Researcher: A phenylalanine juts from our target, a DUF4935 domain-containing protein from an Anaerolineae bacterium, toward two helices of an 82-residue minibinder.

The target sequence is: MIKVFIDTSALFAAIYSSSGSARDLLRLRALGKVSLLISQLVVEETERNLRKKASDKLAAYQSLITSTAFTIVPDPSKEQVVAALAYTAFKDAPIIAAAIAAEADYVATYDRKDLLDKPEVARNSRLKIVTPDVVVAAVVAEDEDTEE

The starting binder is: KKKLKDLKKLIKDDFKDILLLFVDKDLQIIIKKFIEELEETPDDDDDLDDLMFAFVFVVSLDTKDPDIQKLIDFFKKELKKN

Modelled complex:
């Protein structure tokens, strides 16, 4: 089963809008077609960002966290963060380190500047760092193969 | 917003002394990288606020040093005032 680490930008997008590819990942999880991973940092940073930018969505966020079968993965050690800092922006190091330690296949993100448009992050982490729509397509393609 | 700029300046001015005196190697690397990015971050609240949140979170991982813990507590308190 494909393991997808959801960063703060993707989780925020899934809460902010009831449609779109980030929300489609949650639907695929509900169907048992994908494993969705988040760390406590992602949970807390998403809540903080919602409180700042969309406080009316906080109740929906809490319900979604409770009802979606996310795998809550450990936050990394300082040593794991240090290793990731060699090729990440500071704010992304604990996210990338957690995804590596959890053996994620993908990181789903909308962060262009520091993740999507920095191929050295994907290369050095060995993670496929993509937008949610790319992950949805990969999960659908794998599901078709396994059902046959 | 004005408090975030003051906090940014406090961190830049005071962290050199802390880096030199009482931190393990992993924390030294973390603080060095944070200071580098802090100097490159515009005073725009969104980018600075995100960087500060990540820093507090990362330095809170497994710290045992009471002087560093006091500094973390100070910054957490200052961030809540925003």
């Amino acid at each position: 089963m494909i393991k997808v680490f959801i960063d703060t930008s993707a989780l925020f997008a899934a809460i902010y809008s009831s449609s779109g590819s980030a929300r489609d990942l949650l639907r695929l999880r509900a169907l048992g077609k994908v494993s969705l991973l988040i760390s406590q940092l992602v949970v807390e940073e998403t809540e903080r960002n919602l409180r700042k930018k969309a406080s009316d969505k906080l109740a929906a966020y809490q319900s979604l966290i409770t009802s979606t079968a996310f795998t809550i993965v450990p936050d990394p050690s300082k040593e794991q963060v240090v290793a990731a800092l060699a090729y990440t922006a500071f704010k992304d190091a604990p996210i990338i380190a957690a995804a590596i330690a959890a053996e994620a296949d993908y990181v789903a993100t909308y962060d262009r500047k520091d993740l999507l448009d920095k191929p050295e992050v994907a290369r050095n982490s060995r993670l496929k760092i993509v937008t949610p729509d790319v992950v949805v397509a990969a999960v659908v393609a794998e599901d078709e193969d396994t059902e046959e | 917003k004005k408090k975030l700029k003051d906090l940014k300046k406090l961190i830049k001015d005071d962290f050199k002394d802390i880096l030199l005196l009482f931190v393990d190697k992993d924390l030294q690397i973390i603080i060095k990288k944070f200071i580098e990015e802090l100097e490159e971050t515009p005073d725009d609240d969104d980018d600075l606020d995100d960087l500060m949140f990540a820093f507090v979170f990362v330095v809170s991982l497994d710290t045992k040093d009471p002087d560093i813990q006091k500094l973390i507590d100070f910054f957490k308190k200052e961030l809540k005032k925003n």

How do they meet?

Modeller: The structures and binding effects here are all computed, with nothing measured experimentally. Binder helices 2 and 3 surround that phenylalanine, target Phe90. Helix 2 also covers target Val82 and Leu85, while helix 3 runs past target Leu41 and its charged neighbours to Lys78. Each variant is compared with the parent, the best design so far.

Researcher: Take Asp43→Asn, Val59→Phe and Leu61→Asn. Asp43 has no lasting contact, Val59 grazes target Lys78, and Leu61 rests on that lysine with a backbone hydrogen bond. What happens?

Modeller: The variant is predicted to be damaging. Phe59 reaches Lys78, but Asn61 lets go of the target. Losing the leucine's packing may be the cost, though the mutations aren't separated.

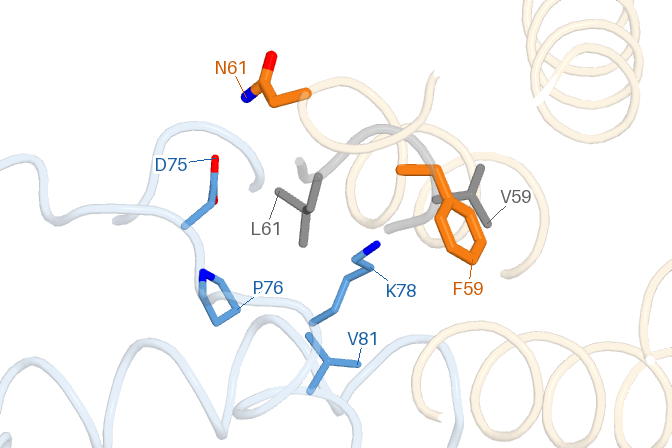
Leu61→Asn and Val59→Phe, with old side chains gray, new ones orange, and target Asp75, Pro76, Lys78 and Val81 blue. The close-ups each come from a single predicted structure, whose polar contacts are dashed; the discussion ignores those that don't recur across predictions.

Researcher: What about Lys33→Glu, Glu37→Arg and Phe57→Thr? Lys33 lies on target Leu85 and Phe90, Glu37 hydrogen-bonds to the Phe90 backbone, and Phe57 covers target Leu41 and Asp75.

Modeller: Together they are predicted to be severely damaging. Glu33 keeps its neighbours, but Arg37 loses the backbone bond and Thr57 retains only Leu41. Both helices probably loosen their hold.

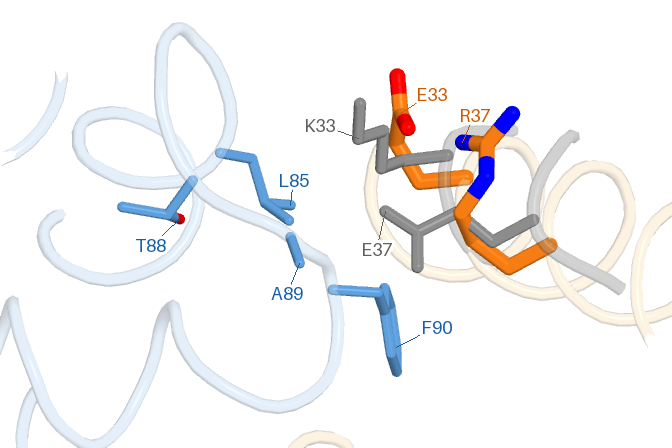
Lys33→Glu and Glu37→Arg beside target Leu85, Thr88, Ala89 and Phe90.

Researcher: And Phe53→Glu, Phe57→His and Val59→Phe? Phe53 spans target Leu41, Glu44, Glu45 and Arg48, with Phe57 on Leu41 and Asp75, and Val59 near Lys78.

Modeller: This is also predicted to be very damaging. Glu53 forms a salt bridge with Arg48 but sits close to the like-charged Glu45. His57 touches Leu41, and Phe59 has no stable partner. The salt bridge seems a poor exchange for the ring's broad packing.

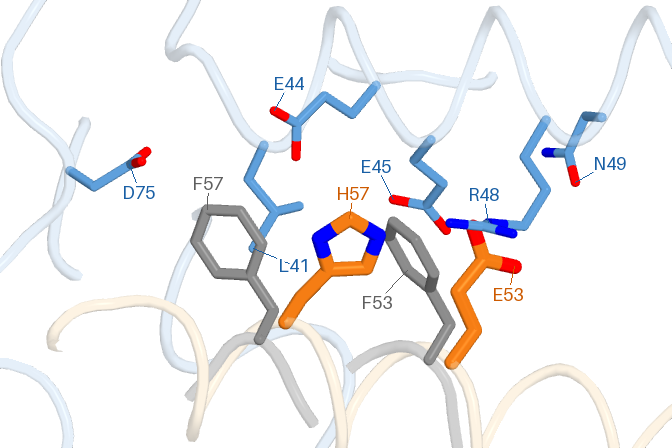
Phe53→Glu and Phe57→His near target Leu41, Glu45, Arg48 and Asp75.

Researcher: How does Leu4→Met fare, at a helix 1 position with no regular target contact?

Modeller: It is predicted to be tolerated, with essentially no change, so the parent stays. Met4 is likewise off the interface, which probably explains that.

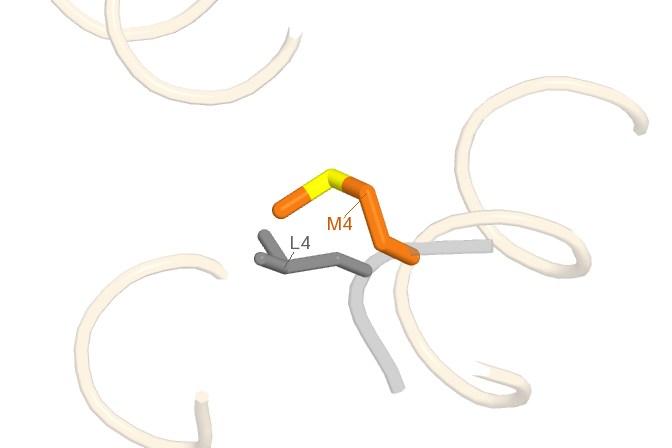
Leu4→Met, with no target residue close enough to draw.

Researcher: Consider Phe53→Ile, Phe57→His and Leu61→Lys, replacing both rings over target Leu41 and the leucine on target Lys78.

Modeller: That combination is predicted to be damaging. Ile53 keeps the ring's partners, and His57 hydrogen-bonds to target Glu44 and Asp75, but Lys61 only brushes Asp75. Binder Ala54 and Val58 also leave Phe90, so lost packing may outweigh the new bonds.

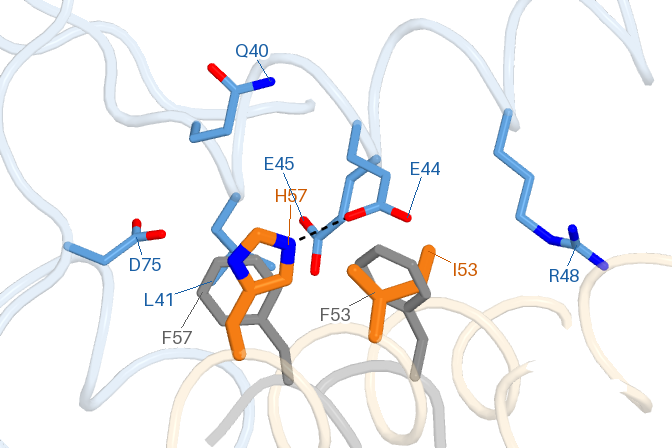
Phe53→Ile and Phe57→His near target Leu41, Glu44, Arg48 and Asp75.

Researcher: What of Lys33→Arg, Asp50→Thr and Asp62→Asn? Lys33 rests on target Leu85 and Phe90, Asp50 is near target Glu45, and Asp62 skims target Ser77 and Lys78.

Modeller: These are predicted to be advantageous, and all three enter the parent. Arg33 keeps the packing and adds hydrogen bonds to the target backbone at Leu85 and Thr88. Thr50 meets target Lys91, and Asn62 bonds to the Lys78 backbone. The new bonds and reduced repulsion from Glu45 could each contribute.

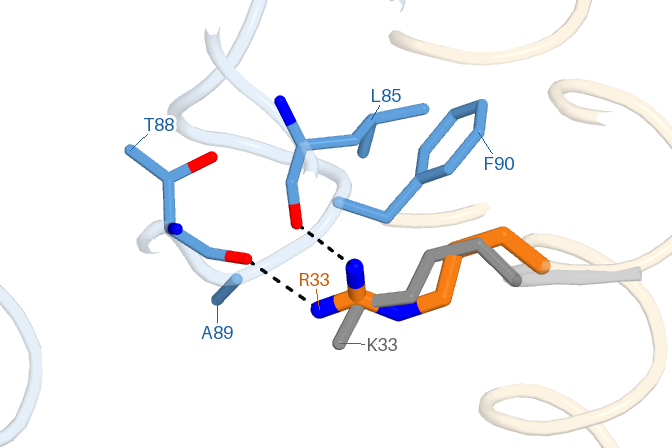
Lys33→Arg beside target Leu85, Thr88, Ala89 and Phe90.

Researcher: On that parent, what do Ile30→Val, Glu37→Ser and Asp49→Ala do? Ile30 touches target Lys78, Val81, Val82 and Phe90, Glu37 bonds to the Phe90 backbone, and Asp49 pairs with target Arg48 and Lys52.

Modeller: They are predicted to be damaging. Val30 reaches only Phe90, Ser37 loses the hydrogen bond, and Ala49 gives up the salt bridges. Each shorter side chain surrenders something, so any could be responsible.

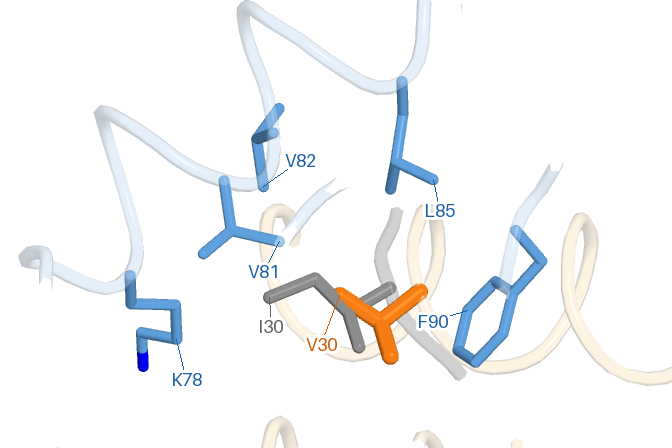
Ile30→Val among target Lys78, Val81, Val82 and Phe90.

Researcher: Binder Phe34 sits against target Phe90. What about Phe34→Leu alone?

Modeller: That single mutation is predicted to be severely damaging. Leu34 still touches Phe90, so the contacts don't explain the drop. Perhaps leucine cannot reproduce the fit between two aromatic rings.

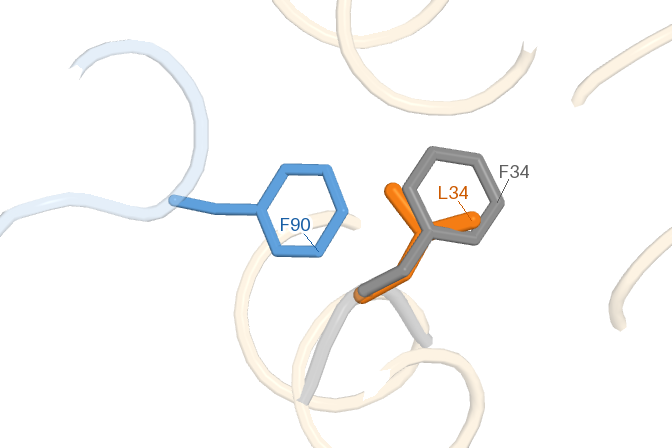
Phe34→Leu next to target Phe90.

Researcher: And Val58→Phe, where the valine meets target Val81 and Pro94?

Modeller: The larger residue is predicted to be damaging. Phe58 contacts target Pro76, Lys78 and Val81 but leaves Pro94, while binder Ala54 loses Phe90 and Lys91. The ring may wedge helix 3 away from the surface.

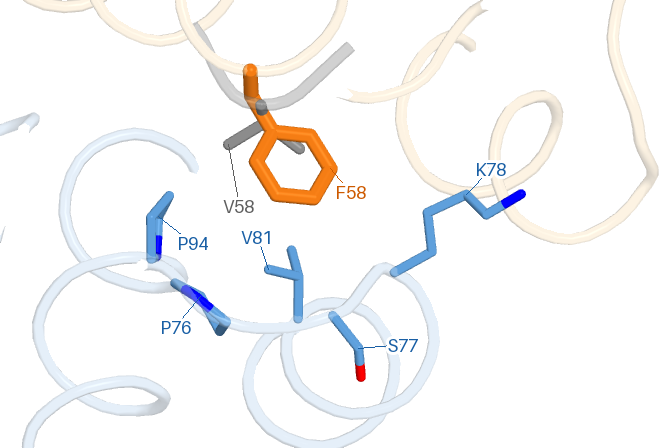
Val58→Phe near target Pro76, Lys78, Val81 and Pro94.

Researcher: Asp24, in a binder loop, leans on target Lys78. How does Asp24→Glu compare?

Modeller: Although it preserves the charge, it is predicted to be damaging. Glu24 hardly meets Lys78, and binder Asn62 loses its bond to that residue's backbone. The extra length may disturb the arrangement around the lysine.

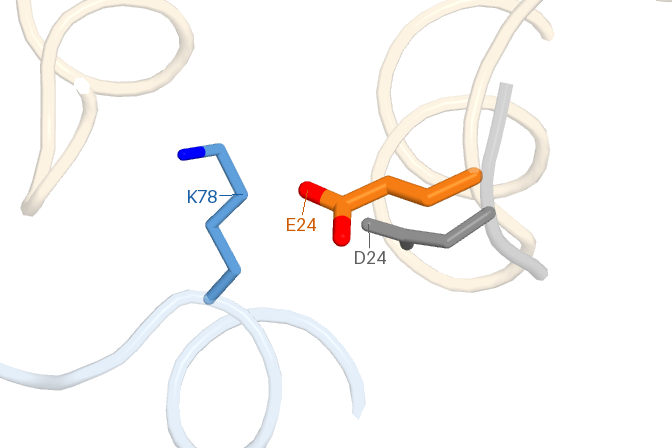
Asp24→Glu beside target Lys78.

Researcher: Now Arg33→Tyr, Thr50→Ser and Phe53→Ile. Arg33 bonds to the target backbone at Leu85 and Thr88, Thr50 touches target Lys91, and Phe53 lies along the target helix from Leu41 to Arg48.

Modeller: The set is predicted to be damaging. Tyr33 keeps the packing without the backbone bonds, and Ile53 now contacts only Arg48. Ser50 adds a hydrogen bond to target Glu45, apparently too little to compensate.

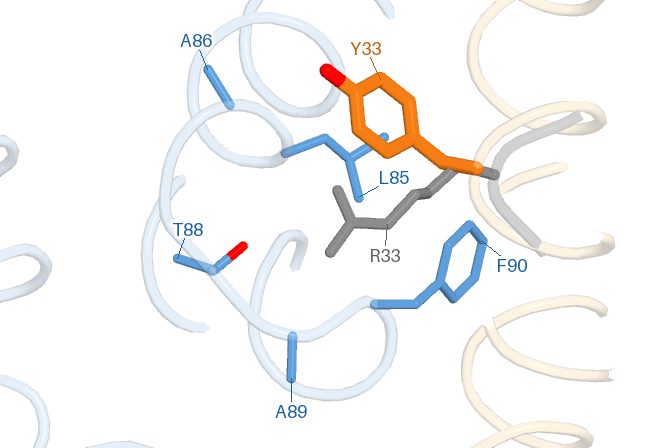
Arg33→Tyr near target Leu85, Thr88 and Phe90.

Researcher: What about Ile30→Arg, Arg33→His and Thr50→Glu? Ile30 and Arg33 both border target Phe90, and Thr50 rests on target Lys91.

Modeller: This variant is predicted to be highly damaging. It has no reliable placement on the target, so its contacts are unknown. Plausibly, Arg30 puts charge into a hydrophobic patch and Glu50 restores repulsion near target Glu45.

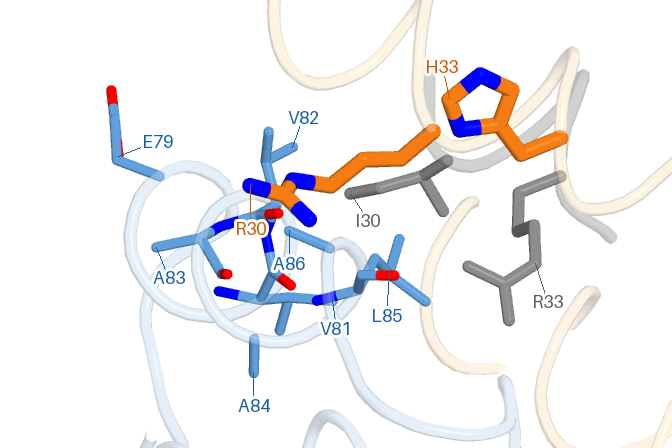
Ile30→Arg and Arg33→His, laid onto the parent's pose, near target Val81, Val82 and Leu85.

Researcher: Take Asp26→Gln, Leu27→Lys and Phe34→Tyr. Asp26 touches target Lys78 and Val82 near Glu79, Leu27 also touches Lys78, and Phe34 meets Phe90.

Modeller: The effect is predicted to be strongly damaging. Gln26 lies against target Glu79 and Val82, Lys27 brings positive charge beside Lys78, and Tyr34 stays on Phe90. Repulsion could be to blame, as could a hydroxyl in a nonpolar spot.

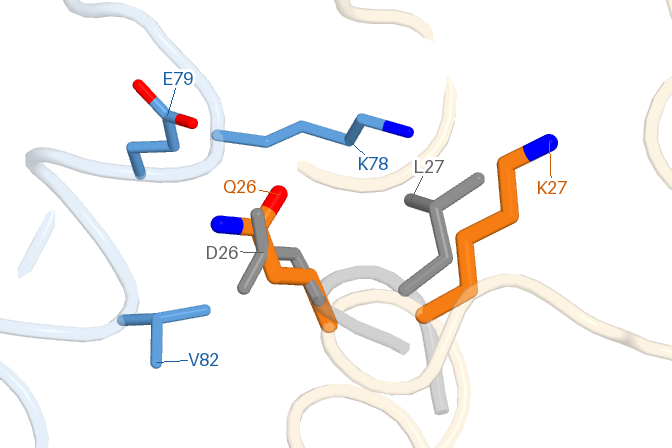
Asp26→Gln and Leu27→Lys near target Lys78, Glu79 and Val82.

Researcher: And Ile29→Gln, Ala54→Lys and Phe57→Met? Ile29 touches target Val82, Ala54 sits on target Phe90 and Lys91, and Phe57 covers target Gln40, Leu41, Glu44 and Asp75.

Modeller: They are predicted to be damaging. Gln29 keeps Val82. Lys54 gains a salt bridge to target Glu45 and a bond to the Lys91 backbone but leaves Phe90, and Met57 keeps only Leu41. The polar gains seem not to repay the lost packing.

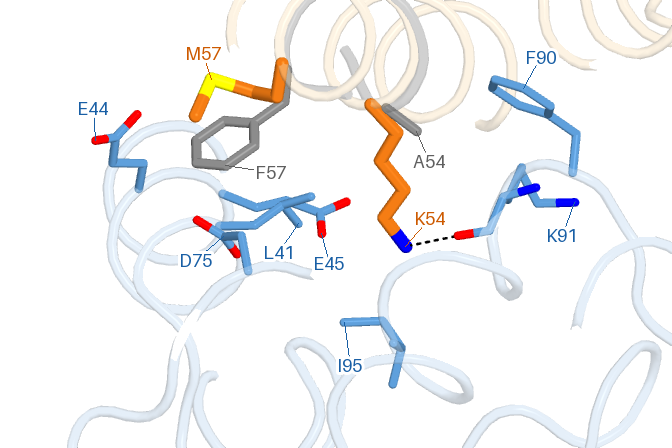
Ala54→Lys and Phe57→Met among target Leu41, Glu45, Phe90 and Lys91.

Researcher: What does Phe57→Leu do alone, at that same patch around target Leu41 and Asp75?

Modeller: Leucine is predicted to be damaging there. It holds only Leu41, suggesting that hydrophobicity is not enough for this partly polar patch.

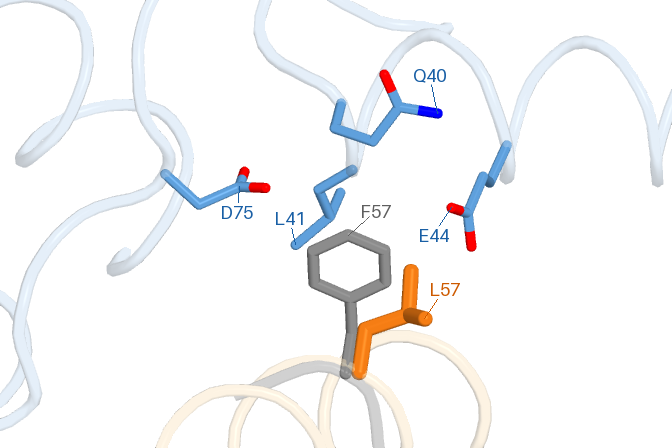
Phe57→Leu near target Gln40, Leu41, Glu44 and Asp75.

Researcher: And Phe57→His alone, starting from the same contacts?

Modeller: Histidine is predicted to be advantageous and joins the parent. It packs against target Leu41 and Asp75 and hydrogen-bonds to Asp75, so a flat, polar ring appears to suit this mixed surface. In the earlier His57 variants, the accompanying mutations probably masked the benefit.

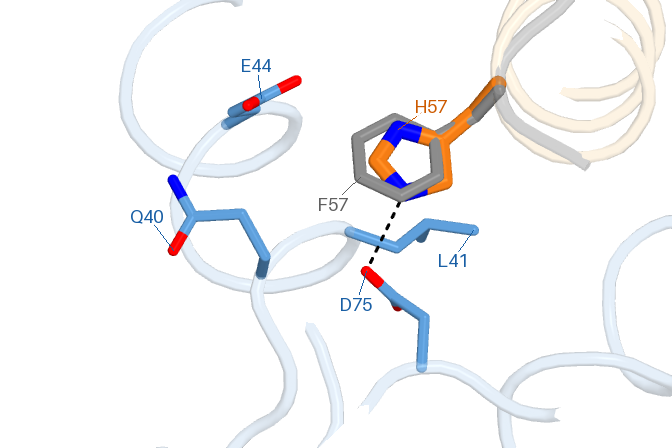
Phe57→His near target Gln40, Leu41, Glu44 and Asp75.

Researcher: Consider Asp17→Glu, Asp24→Glu and Phe53→Gln. Asp17 is off the interface, Asp24 now packs and forms a salt bridge with target Lys78, and Phe53 spans target Leu41, Glu44, Glu45 and Arg48.

Modeller: Combined, they are predicted to be severely damaging. Glu17 makes no lasting contact, Glu24 keeps just the salt bridge, and Gln53 reaches only Arg48. Losing the ring probably adds to the penalty seen with Glu24 alone.

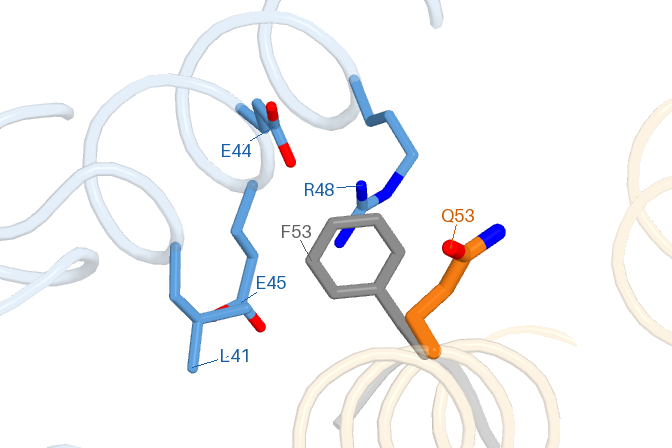
Phe53→Gln beside target Leu41, Glu44, Glu45 and Arg48.

Researcher: What of Leu27→Glu, Val59→Phe and Asn82→Ile? Leu27 now only grazes target Lys78, Val59 has no stable contact, and binder Asn82 brushes target Arg48 and Lys52.

Modeller: That variant is predicted to be very damaging. Glu27 gains a salt bridge to Lys78 while binder Asp24 loses its packing there, and Phe59 and Ile82 add nothing. These contacts don't account for so large an effect.

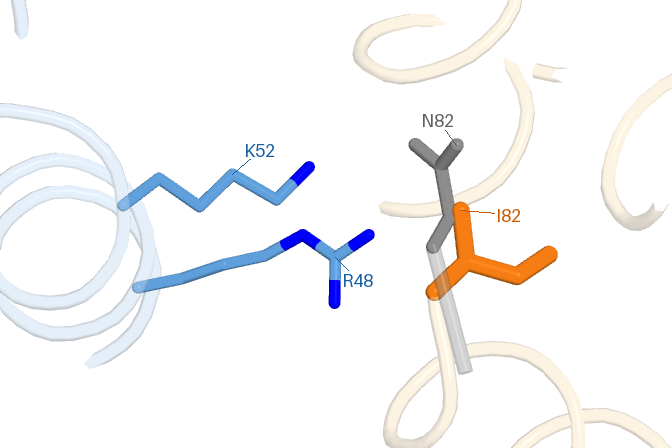
Asn82→Ile near target Arg48 and Lys52.

Researcher: How about Lys3→Thr, Ala54→Thr and Leu79→His? Lys3 is off the interface, Ala54 touches target Phe90 and Lys91, and the backbone of binder Leu79 bonds to target Arg48.

Modeller: These are predicted to be advantageous and are all kept. Thr54 adds target Pro94 to its partners. His79 retains the backbone bond and adds packing and a side-chain hydrogen bond with Arg48, which binder Phe53 no longer touches. Thr3 stays clear of the target, so the gain likely comes from Thr54, His79 or both.

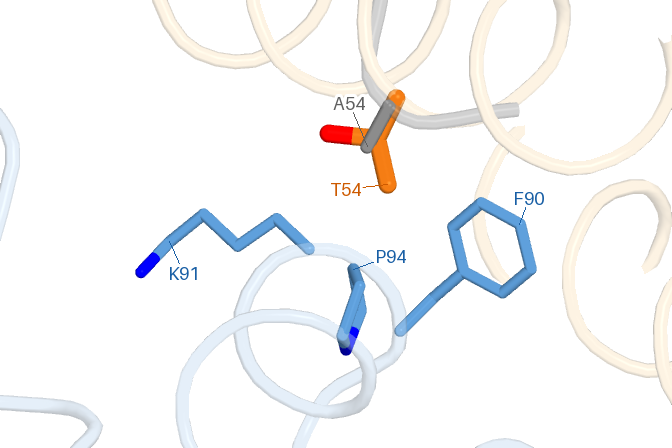
Ala54→Thr beside target Phe90, Lys91 and Pro94.

Researcher: Which design is best overall?

Modeller: That one, which is predicted to be far better than the start. It carries Lys3→Thr, Lys33→Arg, Asp50→Thr, Ala54→Thr, Phe57→His, Asp62→Asn and Leu79→His.

Its sequence is: KKTLKDLKKLIKDDFKDILLLFVDKDLQIIIKRFIEELEETPDDDDDLDTLMFTFVHVVSLNTKDPDIQKLIDFFKKEHKKN

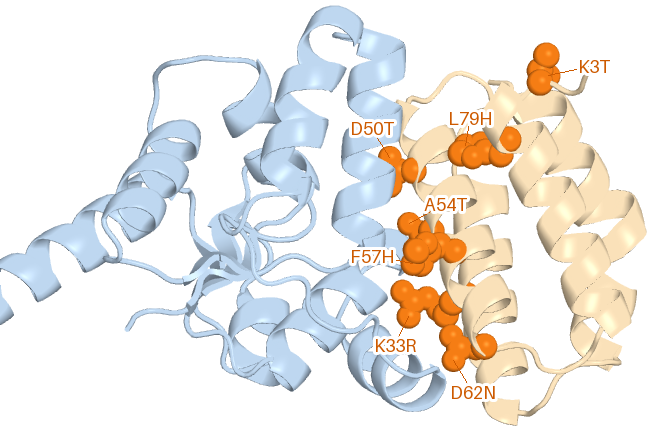
The final complex, with the target pale blue, the binder pale orange, and side chains that differ from the start as orange spheres.

Researcher: So what does this target want from a binder?

Modeller: The predictions favor a snug, mostly hydrophobic enclosure for target Phe90, built from binder Ile30, Phe34, Leu51 and Phe55, with compact Thr54 and Val58 alongside. Around it, they favor hydrogen bonds to the target backbone from Arg33, Glu37 and Asn62. Over target Leu41, they prefer a broad ring at binder position 53 and histidine at 57. Binder Asp49 and His79 engage target Arg48, Asp24 meets target Lys78, and neutral Thr50 avoids repelling target Glu45. Many of these preferences rest on combined mutations, with the clearest evidence at positions 24, 34, 57 and 58.

The predictions argue against lengthening Asp24, putting leucine at 34 or 57, adding bulk at 58, or placing like charges beside target Glu45 and Lys78. They also give no support to trading established packing for a new salt bridge.